How does an antibody grip a helical surface that is both oily and highly charged? The target here, a glutaredoxin domain-containing protein from Caudoviricetes, presents a phenylalanine and several aliphatic side chains beside lysines and an arginine. A binder has to cover the nonpolar groups without burying charges unpaired.

Target sequence: MVKVYSKYNCKNCKQVKRLLKFSEIDYVEINVEDNEEAFKYVKEELGFSNLPVIVAQDVEPFEFNSIKVNEFVKSHAHG

Starting antibody Fv: VH: QITLKESGPTLVKPTQTLTLTCTFSGFSLDEKFIGASWIRQPPGKALEWLASILSEDIKRYNPSLKSRLTVTKDTSKNQVVLTMTNMDPVDTATYYCARIHLIILDYWGQGTLVTVSS VL: DIQMTQSPSSLSTSVGDRVTITCRASQDIGKDLAWYQQKPGKAPKLLIYDATTLQSGVASRFSGSGSGTDFTFTISSLQPEDVATYFCQQIYSAPWTFGQGTKLEIK

Predicted complex (target, then binder):
């Protein structure tokens, strides 16, 4: 299961979600502004401050980075 | 200055394969989150998306035409190529290429009219 | 497939008038909608993306609104150079479908 942690009015979040959808990678979106536990998880446990944050079983969690997003998409798009 | 230009034959006979090339300038197909789409417009009708390819080499095809379409890229030439098999007179249209930035078609070529007739 | 239906199909109005064009999606697409202008004999030009965001370099008289299934494109004061066909495109899911277009003319 791929989880995408996001917030409202987040350009990078929208871009990543569209790329995942284009690539037919299923994900669940978790908006940290609506979920205090998710916000604490991303900020305090993972130590990230740049959204979106991607969490999946087969990779280390990462905050927004265009290279890491590209690598993640390439490895998960079954083409 | 970002530009896209379509090139290829303007007249094709039924059953033949169409090959169109889109040549880009002002940006590189190696750039992250960049890609290209092919879109056509039959005379007097709505635009129809055909195929897309991203810099990550992820491809998508219109399901109604998927068996007839192939899209490839050559990053060293800054080109994307569309191949469409078994052409028919109903495929007569202006064919456009356009740059994708995160699904948004932000720059389009001028288009090339392809006529399919015997 | 998501069907995009535009209204009206054609429109004839005067310079300086407010122009309103609507686009309806057959399902909820959020704000995943773009508006294009296609002048006679020219390639389409992106005007608005994400339903409301004006593309860089596009005149401020153009605007978009809406979300979900109902979207509106507005020209606040029609100029002679705005003679064109306008169409929407959903950017929510493949196949990325287009509206049939609205031909705008000046009386």
């Amino acid at each position: 299961m791929v989880k995408v942690y996001s917030k409202y009015n987040c350009k990078n979040c929208k871009q990543v979600k569209r790329l995942l959808k284009f690539s037919e990678i299923d994900y669940v979106e978790i908006n940290v502004e609506d979920n205090e536990e998710a916000f604490k998880y991303v900020k305090e446990e993972l130590g990230f401050s740049n959204l979106p944050v991607i969490v999946a079983q087969d990779v280390e969690p990462f905050e927004f980075n265009s290279i890491k997003v590209n690598e993640f998409v390439k490895s998960h798009a079954h083409g | 200055q970002i530009t896209l230009k379509e090139s290829g034959p303007t007249l094709v006979k039924p059953t033949q394969t169409l090959t169109l090339t889109c040549t880009f300038s002002g940006f590189s197909l190696d750039e992250k989150f960049i890609g290209a789409s092919w879109i056509r417009q039959p005379p007097g009708k709505a635009l129809e998306w055909l195929a897309s390819i991203l810099s990550e080499d992820i491809k998508r095809y219109n399901p109604s035409l998927k068996s007839r379409l192939t899209v490839t890229k050559d990053t060293s030439k800054n080109q994307v190529v569309l191949t469409m098999t078994n052409m028919d007179p109903v495929d007569t249209a202006t064919y456009y290429c356009a740059r994708i930035h995160l699904i948004i078609l932000d720059y389009w070529g001028q288009g090339t009219l392809v006529t399919v007739s015997s | 497939d998501i069907q995009m239906t535009q209204s009206p199909s054609s429109l004839s109005t005067s310079v300086g008038d407010r122009v309103t064009i609507t686009c309806r999606a057959s399902q909820d697409i959020g704000k995943d909608l773009a508006w294009y202008q296609q002048k006679p004999g020219k390639a389409p030009k992106l005007l608005i993306y994400d339903a409301t965001t004006l593309q860089s370099g596009v005149a401020s008289r153009f605007s978009g609104s809406g979300s979900g299934t109902d979207f509106t494109f507005t020209i606040s004061s029609l100029q002679p150079e705005d003679v064109a066909t306008y169409f929407c495109q959903q950017i929510y899911s493949a196949p990325w479908t287009f509206g049939q277009g609205t031909k705008l003319e000046i009386k």

Numbering runs sequentially along each chain. Antibody residues carry VH or VL, and residues without a chain label belong to the target. All structures and binding effects are computed, not measured.

In the starting model, target Phe22 lies among VH Ser52, VH Leu54, VH Ile58, VH Arg60, VH Ile103 and VL Trp96, while VL aspartates pair with target Lys14 and Arg18. Each round mutates the parent sequence, meaning the best design so far, and is compared with it.

What happens with VH Lys32Leu/Ser52Asn, given that the CDR-H1 lysine rests against target Ile67 and Asn70, and the CDR-H2 serine against Phe22? The pair is predicted to be harmful and is dropped. The leucine meets Ser66, Val69 and Asn70, and the asparagine still touches Phe22, but VH Phe33 loses Ser66 and Val69, and VH Ile58 loses Phe22. Either newcomer may be displacing a useful neighbour.

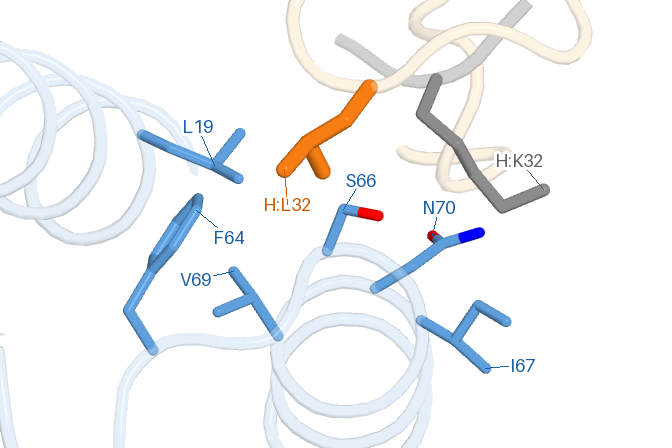
VH Lys32Leu near target Ser66, Ile67, Val69 and Asn70, with the old side chain gray, the new one orange and target residues blue. These views use one predicted model apiece and draw its polar contacts as dashes; the text follows the consensus of the predictions, so the two can differ.

VH Glu56 in CDR-H2 hydrogen-bonds to Asn70 and touches Lys74, while VL Asp32 in CDR-L1 forms a salt bridge with Arg18. How does VH Glu56His/VL Asp32Gln fare? It is expected to hurt. The histidine keeps the hydrogen bond but leaves Lys74, and the glutamine only grazes Arg18. Removing negative charge beside basic residues is a plausible cause, though the two effects cannot be separated.

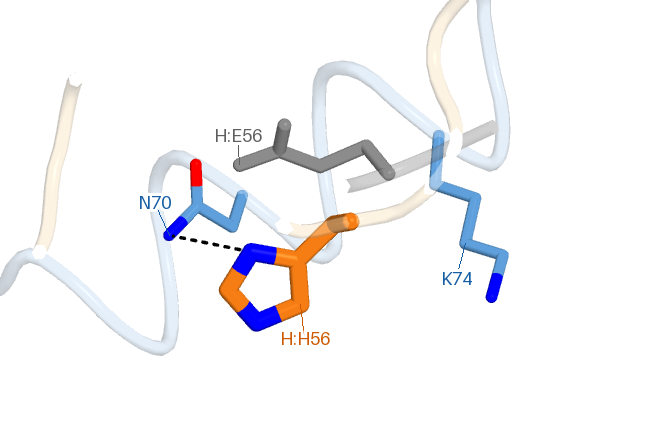
VH Glu56His beside target Asn70 and Lys74.

What if that same glutamate, lying against Asn70 and Lys74, changes alone through VH Glu56Asn? This is predicted to be harmless but brings no gain, so the parent sequence stays. The asparagine still hydrogen-bonds to Asn70 and touches Lys74, suggesting that a neutral polar group can serve here.

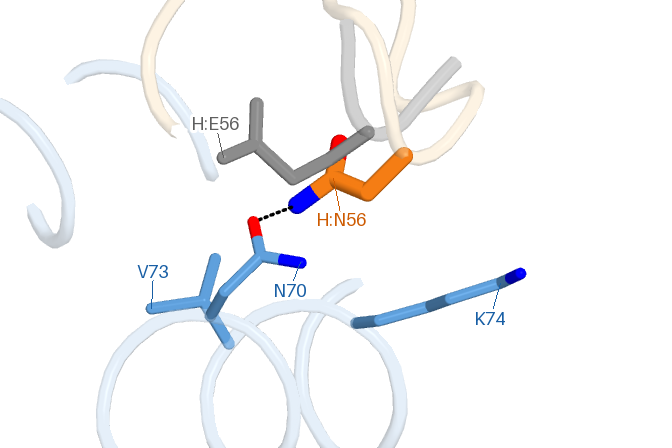
VH Glu56Asn with target Asn70, Val73 and Lys74.

VH Leu102 in CDR-H3 contacts Gln15, and VL Lys31 in CDR-L1 just brushes Arg18. What follows from VH Leu102Lys/VL Lys31Asp? The combination is expected to help and becomes the parent sequence. The new lysine keeps the Gln15 contact, the aspartate forms a salt bridge with Lys14, and VH Ile100 reaches Phe22. Reversing a positive charge beside a basic patch makes chemical sense, but either mutation could contribute.

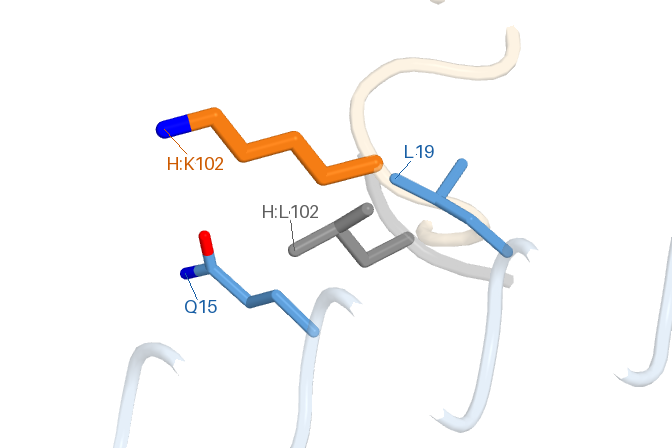
VH Leu102Lys near target Gln15 and Leu19.

VH Arg60 in CDR-H2 leans on Phe22, hydrogen-bonds to its backbone and forms a salt bridge with Glu24. What does VH Arg60Ile do? It is predicted to be harmful. The isoleucine touches Phe22 but makes neither polar link, and VH Ser52, VH Leu54 and VH Ile58 all lose Phe22. The arginine probably helps hold the whole loop against the target.

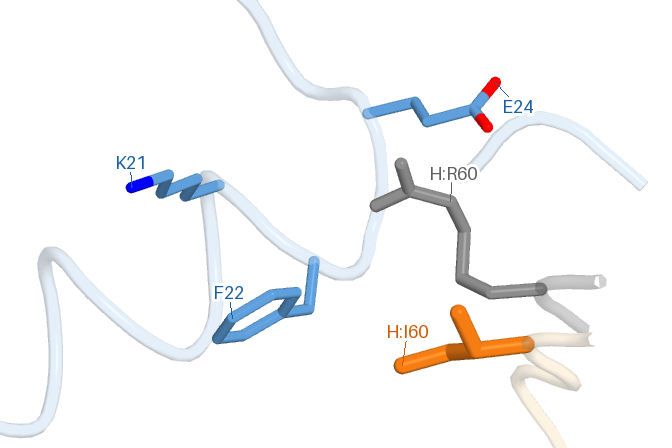
VH Arg60Ile beside target Lys21, Phe22 and Glu24.

How about VH Ser52Val, which makes the small residue touching Phe22 nonpolar? This mutation is expected to hurt. The valine retains that contact, but VH Ile58 loses Ser23 and Ala77, and VH Ile100 loses Phe22. There may be too little room for anything much larger than serine, which would also fit the earlier round with asparagine.

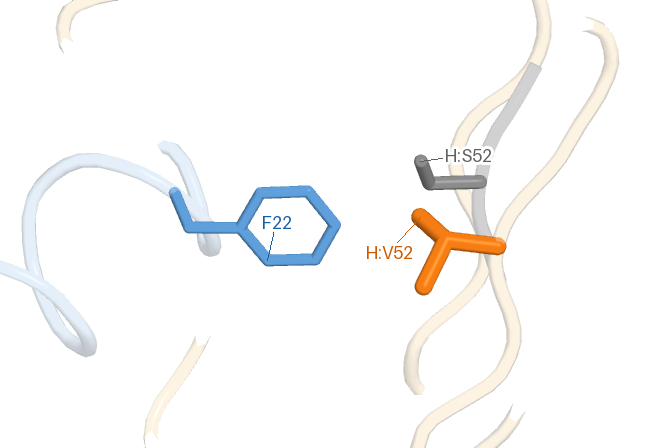
VH Ser52Val next to target Phe22.

VH Leu54 in CDR-H2 touches Phe22, and VH Ile103 in CDR-H3 now lies against Arg18, Leu19 and Phe22. What comes of VH Leu54Asp/Ile103Arg? It is predicted to be very harmful. The model finds no reliable bound arrangement, so new contacts cannot be described. Charges are probably costly to bury around a phenyl ring, and the arginine may also repel Arg18.

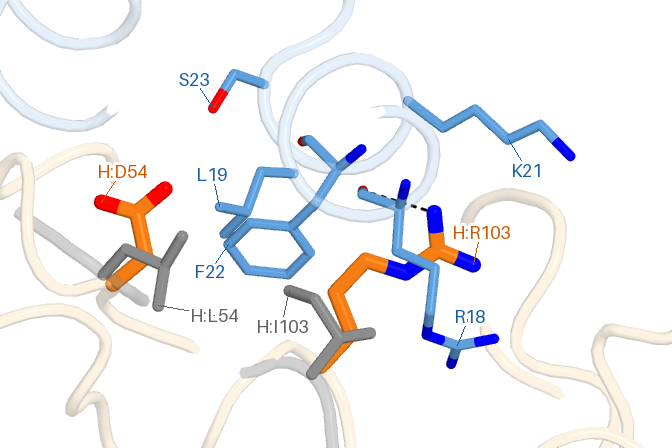
VH Leu54Asp/Ile103Arg among target Arg18, Leu19, Lys21, Phe22 and Ser23.

And VH Ser52Asp/Ile103Pro, replacing the serine on Phe22 and the isoleucine on Arg18, Leu19 and Phe22? This pair is expected to hurt badly, and it too yields no trustworthy complex. The aspartate would bring charge close to the ring, while the proline could reshape CDR-H3. Either might be responsible.

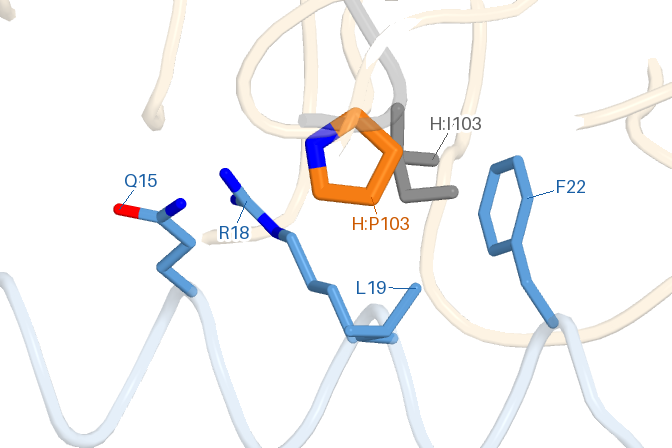
VH Ile103Pro with target Gln15, Arg18, Leu19 and Phe22.

VH Ile58 in CDR-H2 currently contacts Phe22, Ser23 and Ala77. What does removing one carbon through VH Ile58Val do? It is predicted to be helpful and is carried forward. The valine keeps Phe22 and Ser23 but gives up Ala77, and VH Ile100 leaves Phe22. Meanwhile VH Glu56 touches Val73 and recovers its hydrogen bond to Asn70, which had lapsed in the parent sequence. The shorter side chain may let the loop settle more comfortably.

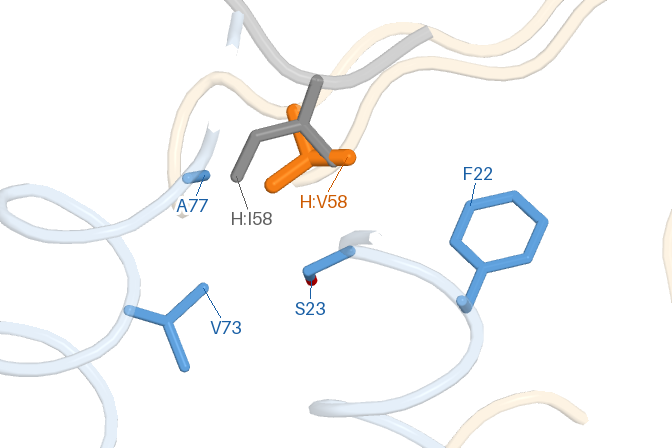
VH Ile58Val near target Phe22, Ser23, Val73 and Ala77.

With VH Ile103 spanning Arg18, Leu19 and Phe22, and VL Asp32 paired with Arg18, what is the effect of VH Ile103Thr/VL Asp32Thr? Together they are expected to hurt greatly. Both threonines touch only Arg18, with no salt bridge, and VL Ile91 loses that residue, although VH Ile100 regains Phe22. The likely cost is giving up nonpolar cover and a charge pair at once.

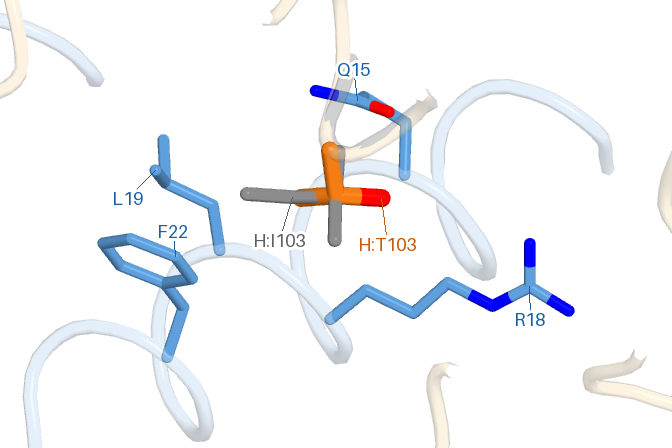
VH Ile103Thr beside target Gln15, Arg18, Leu19 and Phe22.

What about VH Arg60Tyr/VL Asp32Glu, which changes the arginine holding Phe22 and Glu24 and lengthens the acid paired with Arg18? The result is predicted to be very harmful. No dependable structure emerges to explain it. Tyrosine cannot reproduce the salt bridge to Glu24, just as isoleucine could not, but the longer acid may also fit poorly.

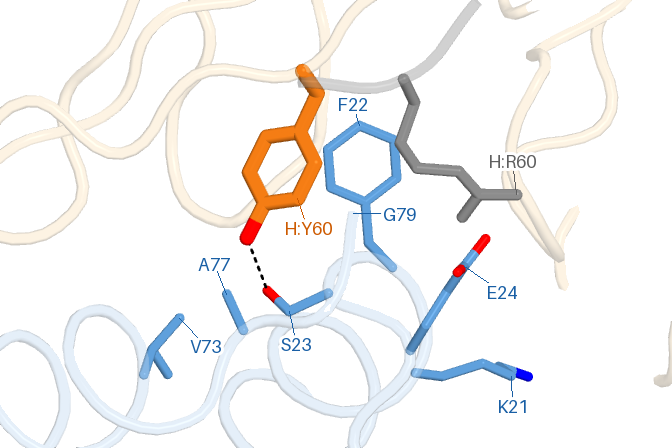
VH Arg60Tyr with nearby target residues including Phe22, Ser23 and Glu24.

VH Val58 sits against Phe22 and Ser23, so how does the site respond to VH Val58Leu? The mutation is expected to hurt severely. The leucine keeps both contacts and adds Val73, but VH Lys32 and VH Glu56 lose Asn70, hydrogen bond included, while VH Phe33 picks it up. With valine ahead of both isoleucine and leucine, this position seems to suit a short side chain that branches near the backbone.

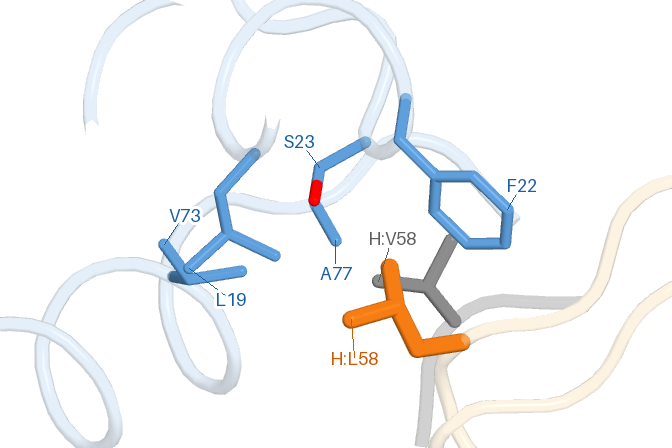
VH Val58Leu among target Leu19, Phe22, Ser23, Val73 and Ala77.

VH Leu54 touches Phe22, and VH Lys102 touches Gln15. Where does VH Leu54Phe/Lys102Asp lead? It is predicted to be strongly harmful. The phenylalanine adds Leu19 and the aspartate adds a hydrogen bond to Gln15, yet VH Ile103 loses Leu19, and VL Asp31 loses a salt bridge that it makes with Arg18 in the parent sequence. The new contacts may come at the expense of better ones.

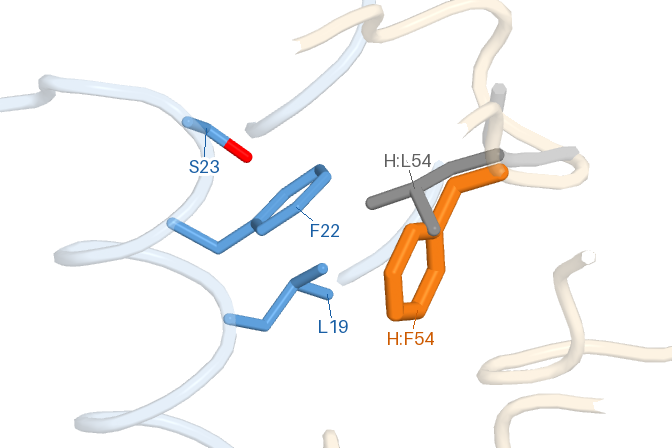
VH Leu54Phe near target Leu19, Phe22 and Ser23.

In CDR-L3, a tryptophan lies against Phe22. What happens with VL Trp96Arg? This is expected to hurt a great deal. The arginine still reaches Phe22, and VL Tyr92 gains packing against Lys21, but the VH Glu56 hydrogen bond to Asn70 and the VL Asp50 salt bridge to Lys14 disappear. A flexible, charged chain is probably a poor substitute for a broad aromatic wall.

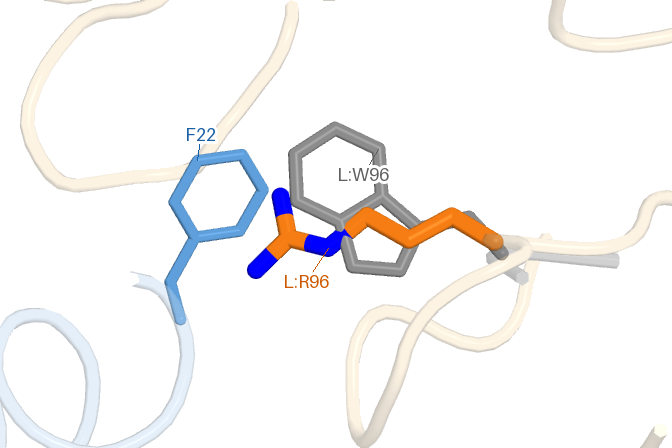
VL Trp96Arg next to target Phe22.

VH Lys32 now contacts Ser66, Ile67 and Asn70. How does VH Lys32Pro turn out? It is predicted to be helpful and joins the parent sequence. The proline keeps the same partners, while VH Phe33 gains Val16 and VH Ser55 gains a hydrogen bond to Asn70. Proline restricts the backbone in a way that the earlier leucine cannot, and may steady CDR-H1 in a shape that suits its neighbours.

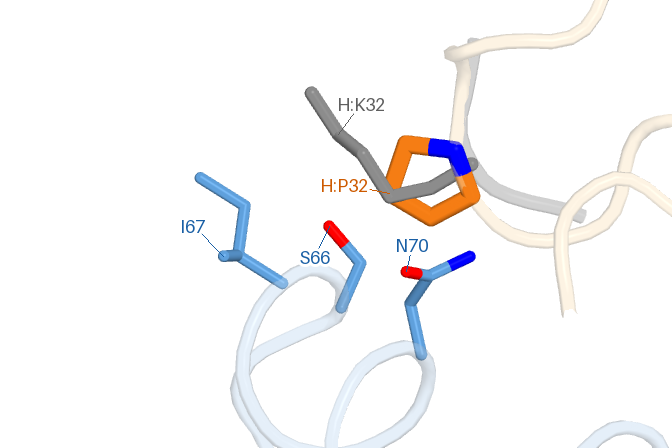
VH Lys32Pro beside target Ser66, Ile67 and Asn70.

What does VH Ser55Gly do at the CDR-H2 position now hydrogen-bonded to Asn70? It is expected to hurt markedly. The glycine makes no lasting contact, VH Pro32 loses Ile67 and Asn70, and VH Phe33 loses Val16. Fresh CDR-H2 contacts with Leu19, Lys74 and Ala77 do not compensate. Both the missing hydroxyl and a looser backbone could contribute.

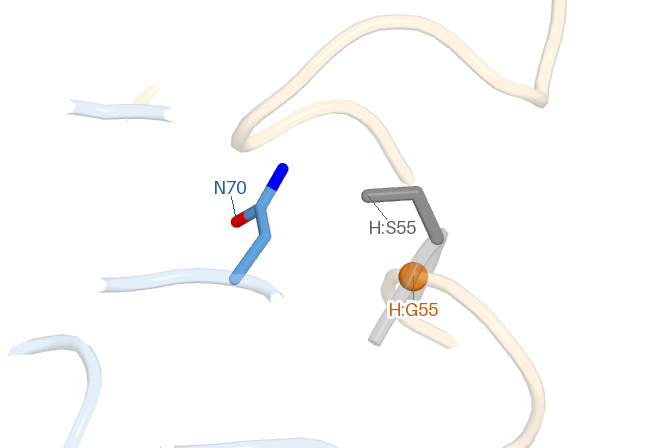
VH Ser55Gly near target Asn70.

VH Ile100 in CDR-H3 has no persistent target contact in the parent sequence, and VL Ser93 in CDR-L3 only skims Lys21. What comes of VH Ile100Val/VL Ser93Gly? The pair is predicted to be harmless, without improvement, and is not kept. Neither new residue holds on to the target, so these positions probably contribute little directly.

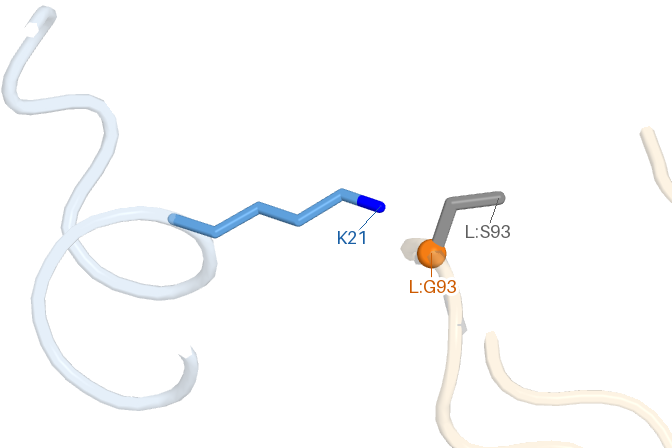
VL Ser93Gly beside target Lys21.

The best design overall carries VH Lys32Pro/Ile58Val/Leu102Lys and VL Lys31Asp. Its interface is confidently modelled, and its predicted binding is far better than that of the starting antibody.

Final sequence: VH: QITLKESGPTLVKPTQTLTLTCTFSGFSLDEPFIGASWIRQPPGKALEWLASILSEDVKRYNPSLKSRLTVTKDTSKNQVVLTMTNMDPVDTATYYCARIHKIILDYWGQGTLVTVSS VL: DIQMTQSPSSLSTSVGDRVTITCRASQDIGDDLAWYQQKPGKAPKLLIYDATTLQSGVASRFSGSGSGTDFTFTISSLQPEDVATYFCQQIYSAPWTFGQGTKLEIK

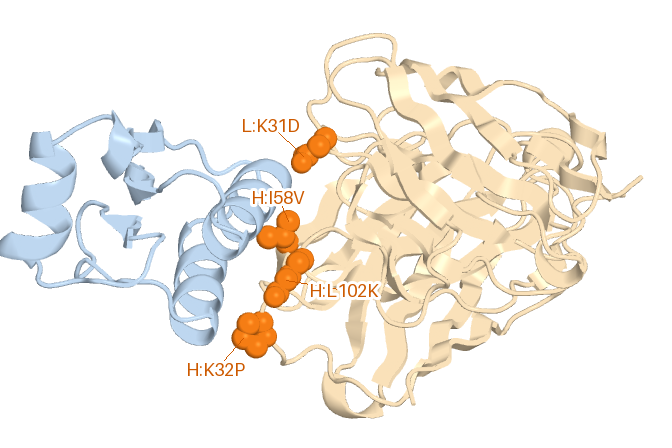
The final complex, with the target pale blue, the antibody pale orange and side chains that differ from the start as orange spheres.

What does this target want from a binder? The predictions favor a close, largely nonpolar enclosure for target Phe22, with aliphatic VH Leu54 and VH Ile103, aromatic VL Trp96, small VH Ser52 and compact VH Val58. Alongside it, rigid VH Pro32 and aromatic VH Phe33 cover the surface from Leu19 to Ser66 and Ile67.

Around that core, they favor matched polar partners. VL Asp31, VL Asp32 and VL Asp50 meet the basic patch of Lys14 and Arg18, and VH Arg60 links Glu24 with the Phe22 backbone. VH Ser55 and VH Glu56 hydrogen-bond to Asn70, with asparagine an acceptable replacement for the glutamate.

The predictions argue against new charges around Phe22, extra bulk at VH positions 52 and 58, glycine at VH position 55, and removing the partners of Arg18 or Glu24. An added contact appears worthwhile only when the neighbouring loops keep their own fit.